The binder covers a helical surface of the nucleotide exchange factor GrpE from Thermoprotei, where nonpolar and aromatic side chains lie among lysines, an arginine and several acidic residues. It is an 80-residue minibinder, made of an N-terminal loop and two helices.

Target sequence: MRKPLTVDELEERKRELEKIIKQLKAEDQKIREKYEKAKKLEDELYNKLMSTRDDIERARLELKYMKAKEYHSKFAQKLEEVEKKLRGAIAEYEEVSRMIEYLKPKGRFVEESNS

Starting binder: SLAEEDLSPEELEEAIKQLKEEIKELKKKRKEGKKELKKNKKKLGPEQIEVLKQQIEVDDIAFMILIDVLKLLMKKRKRS

Here is the predicted structure of the unmutated complex.
Amino acid sequence: MRKPLTVDELEERKRELEKIIKQLKAEDQKIREKYEKAKKLEDELYNKLMSTRDDIERARLELKYMKAKEYHSKFAQKLEEVEKKLRGAIAEYEEVSRMIEYLKPKGRFVEESNS
Amino acid sequence: SLAEEDLSPEELEEAIKQLKEEIKELKKKRKEGKKELKKNKKKLGPEQIEVLKQQIEVDDIAFMILIDVLKLLMKKRKRS
């Protein structure tokens, strides 16, 4: 980060981050719902598999269970990715907020090795 | 899994037949759920709308699972 940022530029970035965080929280909730549904389907299929005695039905249930596990894992990975982005955005938002508080009374540029 | 590897050709055909029927019924259920959501979007409260959306999402995931299983079984049939 080489450029001196004004308080106005930091305030603009803060507002951008608020929008980004809101979008990521909404995405996180949507993916979390899919994750929970895939997990529920996996658990239901596991229970059916454990109680099934018919060979043809068992073969079908094993394949369904395998695919349900794959979808559950896929949504878990997507959830992790969104939560990583959300944590990063929140961390930047907090950093920008601290910089604004530090600079407001004095009009200082952002503090890193260029002051 | 290894379960499909143990099926006789006759058992494999029956499994495919049963799976195709499941897919047909789930496809019908999905269409009815989406139609109901669209028809009632303005009449229903937020909680009722959410229940319908949740059921549609569960059915969407289940449909993807059934299609993937059908592809595996049909691939197995070609190898037999």
């Amino acid at each position: 980060m080489r450029k001196p940022l004004t308080v106005d530029e930091l305030e603009e970035r803060k507002r951008e981050l608020e929008k980004i965080i809101k979008q990521l929280k909404a995405e996180d909730q949507k993916i979390r719902e899919k994750y929970e549904k895939a997990k529920k389907l996996e658990d239901e299929l596991y229970n059916k598999l454990m109680s099934t005695r018919d060979d043809i039905e068992r073969a079908r249930l094993e394949l369904k269970y395998m695919k349900a596990k794959e979808y559950h894992s896929k949504f878990a990975q997507k959830l992790e990715e969104v939560e990583k982005k959300l944590r990063g955005a929140i961390a930047e938002y907090e950093e920008v907020s601290r910089m604004i508080e530090y600079l407001k009374p004095k009009g200082r540029f952002v503090e890193e090795s260029n002051s | 899994s290894l379960a499909e590897e143990d099926l006789s050709p006759e058992e494999l055909e029956e499994a495919i037949k049963q799976l195709k029927e499941e897919i047909k019924e789930l496809k019908k259920k999905r269409k009815e759920g989406k139609k109901e959501l669209k028809k009632n979007k303005k009449k229903l409260g937020p909680e009722q709308i959410e229940v319908l959306k949740q059921q549609i999402e569960v059915d969407d995931i289940a449909f993807m699972i059934l299609i993937d299983v059908l592809k595996l079984l049909m691939k197995k049939r070609k190898r037999s």

Every structure and every effect on binding described here is computed rather than measured. Each step mutates the current lead, meaning the best design so far, and is compared with it.

Problem: E11, in the binder's first helix, rests against target I56. Is the E11Q variant predicted to outperform the starting design at binding?

Solution: Yes, it is, and it becomes the current lead. Q11 still rests against I56, so the contacts alone do not explain the gain. Glutamine keeps the shape of glutamate without the charge, which may suit a nonpolar neighbor.

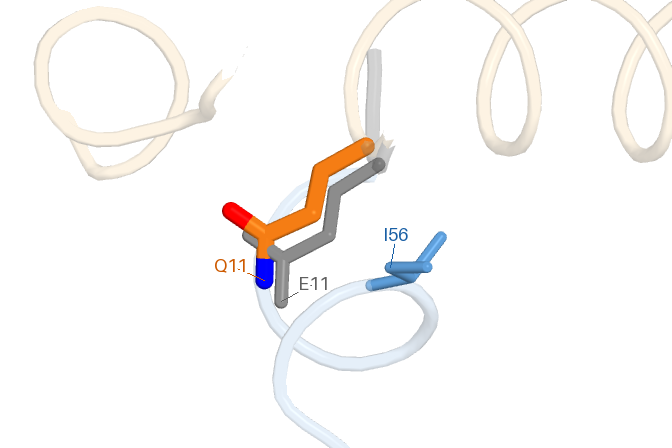
E11Q beside target I56, with the old side chain in gray, the new one in orange and target residues in blue. Throughout, dashed lines are the polar contacts of just the one model drawn; the discussion ignores those that don't recur across predictions.

Problem: L2, in the binder's loop, grazes target E62 and M66. Rate L2T for predicted binding: helps, hurts, or neutral?

Solution: Neutral, so the lead keeps L2. The smaller, more polar threonine only brushes E62. With such faint contact to begin with, there is probably little to lose.

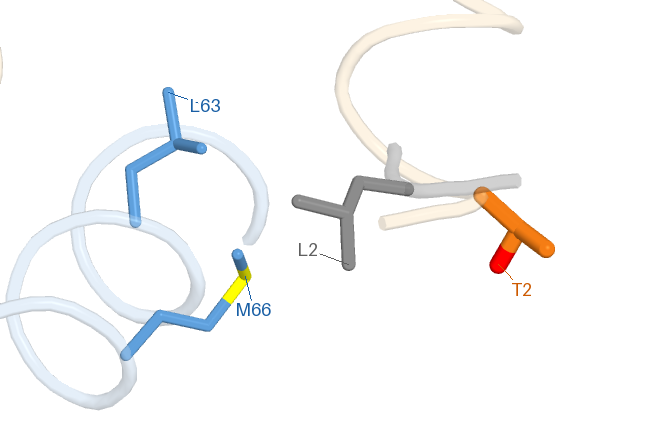
L2T, shown with target L63 and M66.

Problem: E22, in the binder's first helix, forms salt bridges with target R60 and K64. A colleague expects E22D to bind more poorly than the current lead. Does the prediction agree?

Solution: Yes, predicted binding is weaker, and E22 stays. D22 still pairs with R60 and K64. Aspartate is one methylene shorter, so it may reach these partners only with less favorable geometry.

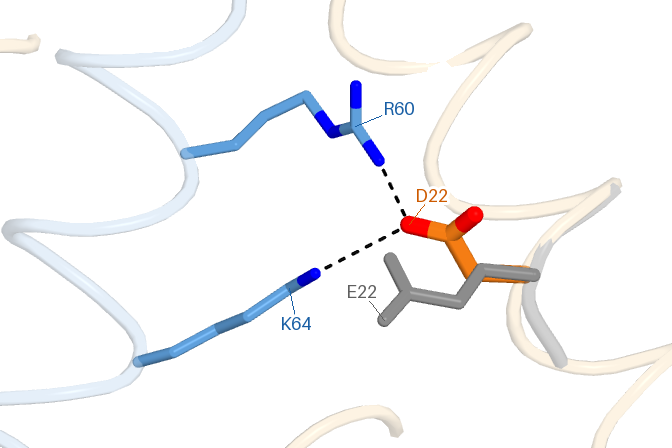
E22D, shown with target R60 and K64.

Problem: D68, in the binder's second helix, lies against target K67 and Y71 and hydrogen-bonds to the tyrosine. Is D68G expected to bind better than the current lead?

Solution: No, it is predicted to be far worse and is dropped. G68 hardly reaches K67, and the Y71 contact is gone. Farther away, binder L7 loses target A59 and binder E14 loses target I56. Glycine both removes the side chain and tends to destabilize helices, and either effect could contribute.

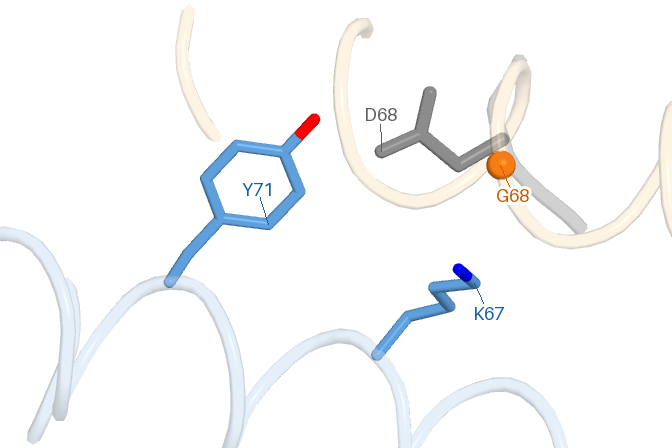
D68G, shown with target K67 and Y71.

Problem: V69, in the binder's second helix, sits against target L63 and K64. Does V69I help predicted binding, hurt it, or leave it alone?

Solution: It hurts badly, so V69 remains. I69 keeps those neighbors and adds target K67, while binder I65 gains target L41. However, binder E4, L7 and E14 lose their contacts with target L63, A59 and I56, respectively. An extra methyl group in a snug site may shift the whole binder.

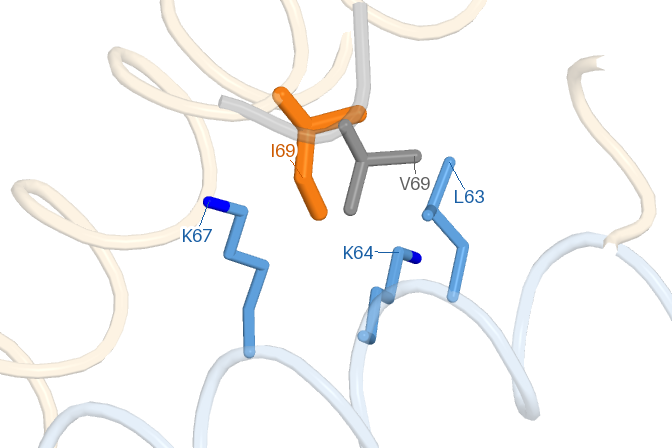
V69I among target L63, K64 and K67.

Problem: L7, in the binder's loop, contacts target A59. Is it true, as a colleague suspects, that L7Y has poorer predicted binding than the current lead?

Solution: Yes, and the mutation is set aside. Y7 still meets A59, and binder V69 gains target K67. Along the binder's first helix, though, E14 loses target I56, Q18 stops packing against target R60, and E22 loses its salt bridge to R60. The tyrosine may nudge that helix out of place.

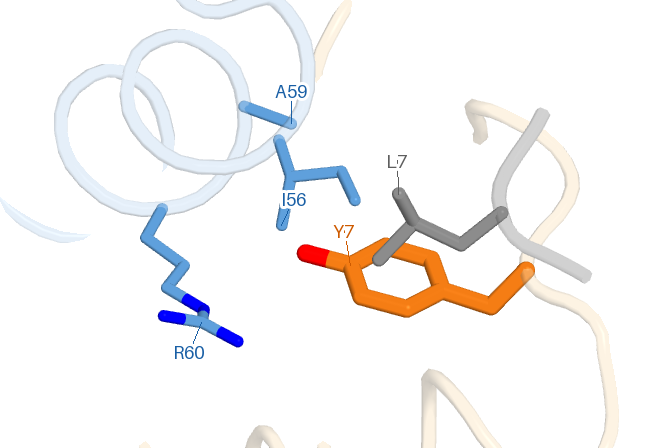
L7Y, shown with target I56, A59 and R60.

Problem: I61, in the binder's second helix, nestles among target K34, K37 and L41. Does I61Q outperform the current lead in predicted binding?

Solution: No, it underperforms, and I61 is retained. Q61 hydrogen-bonds to the backbone of target K34 and A38 and lies against K37 and A38, but no longer meets L41. Binder D68 also loses its packing against target Y71. The new hydrogen bonds apparently do not repay the lost nonpolar contact and the cost of taking an amide out of water.

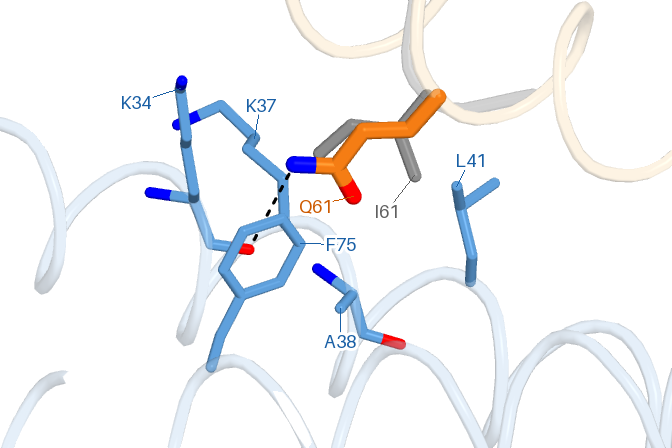
I61Q, shown with target K34, K37, A38, L41 and F75.

Problem: L72, in the binder's second helix, leans on target K67. Is L72R predicted to be helpful, harmful or neutral?

Solution: Harmful, so L72 stays. R72 contacts target L63 instead of K67. Leucine can lie along the hydrocarbon stem of a lysine, whereas arginine brings a like charge that probably steers it away.

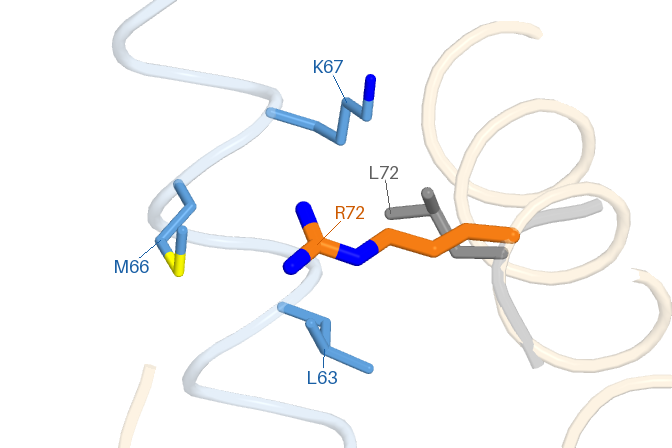
L72R, shown with target L63, M66 and K67.

Problem: E22S puts serine in place of the binder glutamate that pairs with target R60 and K64. A colleague predicts poorer binding than the current lead. What is your opinion?

Solution: Predicted binding is much poorer, and E22 is kept. The variant cannot be placed on the target with confidence, so its contacts are unknown. Serine is short and uncharged. Together with the milder loss from aspartate, this suggests that charge and reach both matter here.

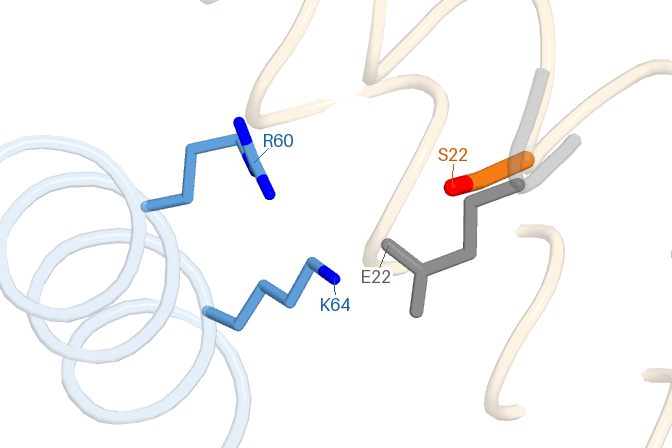
E22S, shown with target R60 and K64.

Problem: This step combines E4P, L7F and L66F. In the binder's loop, E4 touches target L63 and L7 touches target A59, while L66 in the second helix meets target K64. Is the variant predicted to beat the current lead?

Solution: No, they perform alike, and none of the mutations is kept. P4 contacts A59 and L63, F7 contacts target I56 and A59, and F66 stays on K64. Binder L2 gains I56 and V69 gains target K67, while binder A3 loses A59 and E14 loses I56. Gains and losses may cancel, but the individual effects cannot be separated. Despite the L7Y result, a ring at position 7 seems tolerable in this combination.

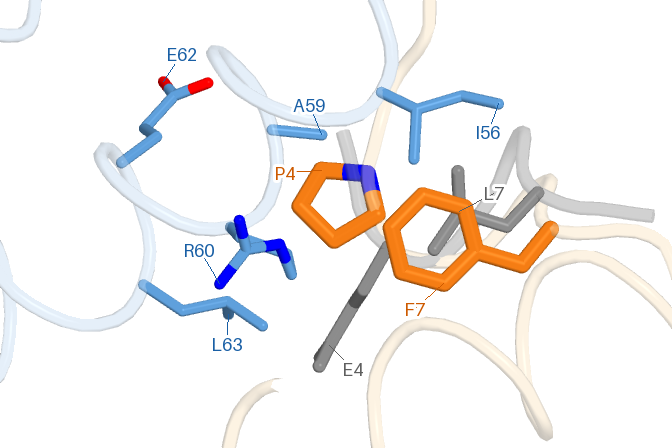
E4P and L7F, shown with target I56, A59, R60, E62 and L63.

Problem: M64, in the binder's second helix, lies against target Y71. How would you rate the predicted effect of M64V: helps, hurts, or neutral?

Solution: It hurts, and the lead is unchanged. V64 still touches Y71, but binder D68 no longer packs against that ring, and binder I61 loses target K37. Short, branched valine is less adaptable than methionine and less suited to a helix, which may disturb its neighbors.

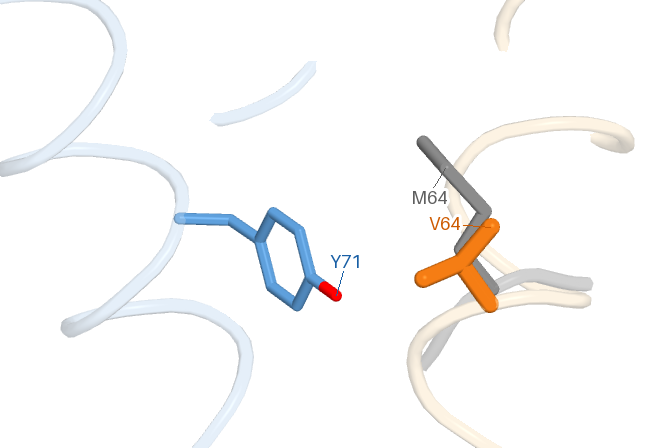
M64V beside target Y71.

Problem: A3Y, L7H and L72M come together. Binder A3 and L7 touch target A59, the A3 backbone hydrogen-bonds to target E62, and binder L72 meets target K67. Is a colleague justified in expecting weaker binding than the current lead?

Solution: Yes, the prediction is worse, and all three are discarded. Y3 only skims A59 and E62, H7 has no lasting contact, and M72 meets target M66 and K67. Binder E4, E14 and Q54 also lose their packing against target L63, I56 and K37, respectively. A loosened loop is a plausible cause, though no single mutation can be blamed.

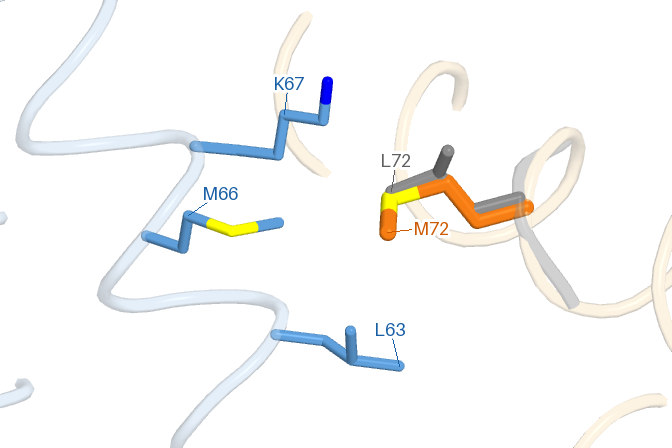
L72M, shown with target L63, M66 and K67.

Problem: V58, in the binder's second helix, contacts target K37 and L41. Is V58Y predicted to outperform the current lead?

Solution: Yes, and it joins E11Q in the lead. Y58 keeps the valine's partners, extends to target K40 and E44, and hydrogen-bonds to E44. Tyrosine seems to suit this mixed patch because its ring can cover leucine and the lysine stems while its hydroxyl meets a carboxylate.

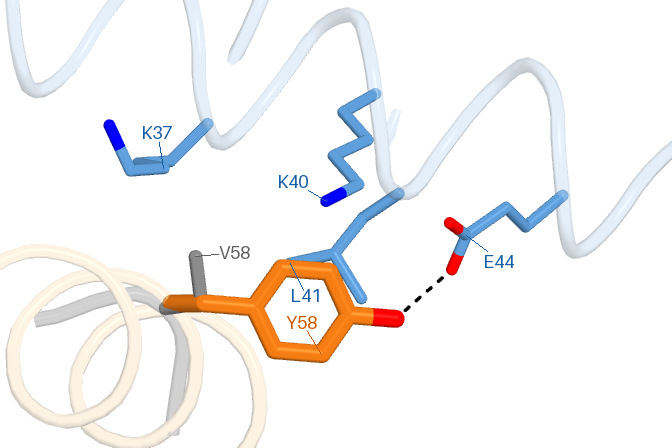
V58Y, shown with target K37, K40, L41 and E44.

Problem: A3, in the binder's loop, now rests on target A59 and E62, with a backbone hydrogen bond to E62. Rate A3L for predicted binding: helps, hurts, or neutral?

Solution: Neutral, and A3 stays. L3 makes only glancing contact with E62, and the hydrogen bond disappears. That this costs so little suggests these contacts contribute only modestly.

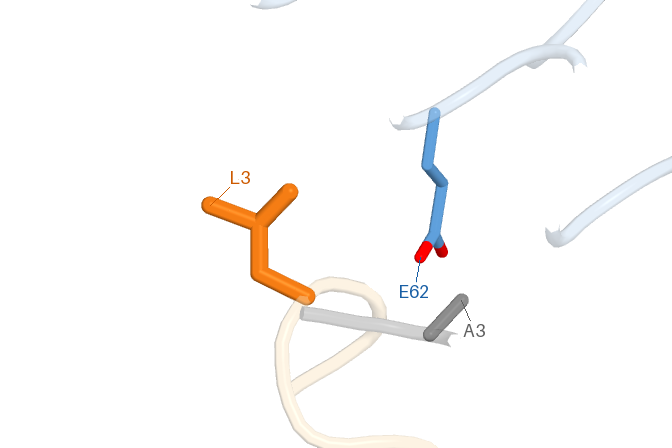
A3L near target E62, with the old binder laid onto the new pose.

Problem: This step combines E4M, L19D and A62L. Binder E4 touches target L63, L19 in the first helix just brushes target R60 and K64, and A62 in the second helix meets target L41. A colleague expects poorer binding than the current lead. Is that so?

Solution: No, the variant is predicted to bind more strongly, and all three mutations enter the lead. M4 stays on L63, L62 stays on L41, and D19 forms a salt bridge with R60. Binder L2 takes over from A3 in packing against target E62, and binder Q18 loses its hydrogen bond to R60. The new charge pair and fuller nonpolar packing could each help, but the credit belongs to the set.

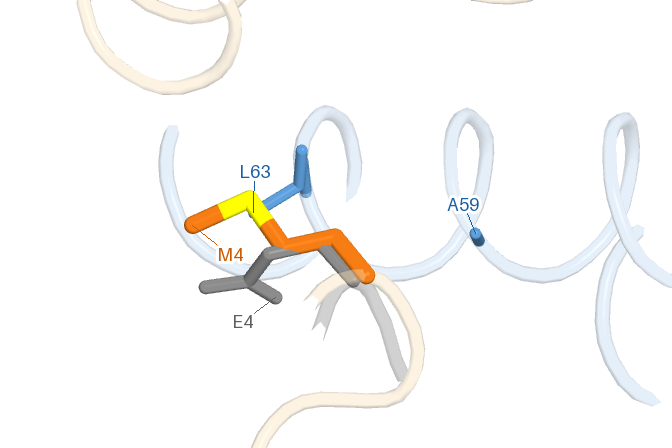
E4M, shown with target A59 and L63.

Problem: Consider L2T, Q18L and L62F together. Binder L2 lies against target E62 and M66, Q18 in the first helix against target R60, and binder L62 against target L41. Does the variant surpass the current lead in predicted binding?

Solution: No, the two are comparable, and the lead stands. T2 only grazes E62, L18 stays against R60 with a backbone hydrogen bond, and F62 stays on L41. Binder D19 loses its salt bridge to R60, and binder E57 loses target K37. These changes may be minor or may offset one another.

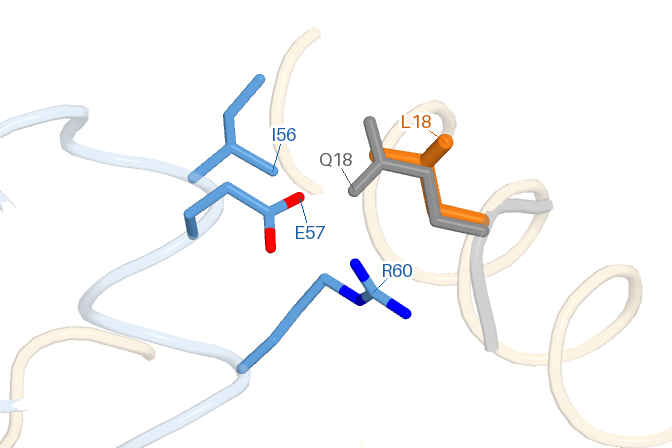
Q18L, shown with target residues I56, E57 and R60.

The best design overall carries E4M, E11Q, L19D, V58Y and A62L. It is predicted to bind far better than the start, and its interface is modelled with confidence.

Final binder: SLAMEDLSPEQLEEAIKQDKEEIKELKKKRKEGKKELKKNKKKLGPEQIEVLKQQIEYDDILFMILIDVLKLLMKKRKRS

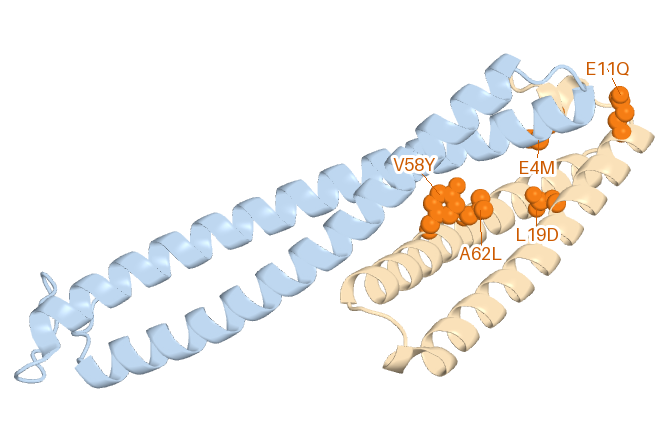
The final complex, with the target in pale blue, the binder in pale orange and side chains that differ from the start as orange spheres.

For this target, the predictions favor a largely nonpolar face on the binder's second helix: I61 against target L41 and nearby lysine stems, flexible M64 against target Y71, compact V69 against target L63 and K64, and L72 along target K67. They favor polar groups with a specific partner, namely binder D68 bonding to target Y71 and binder Y58 reaching target E44.

On the binder's first helix, they favor a full-length glutamate at 22 for target R60 and K64, and neutral glutamine over glutamate at 11, beside target I56. Binder M4, D19 and L62 are supported only as a group, while loop positions 2 and 3 tolerate some change.

The predictions argue most strongly against glycine at binder position 68, the extra bulk of isoleucine at 69, and serine at 22. They also disfavor tyrosine at 7, aspartate at 22, glutamine at 61, valine at 64 and arginine at 72. A mutation can keep or add local contacts while costing others far away, so each is best judged across the whole modelled interface.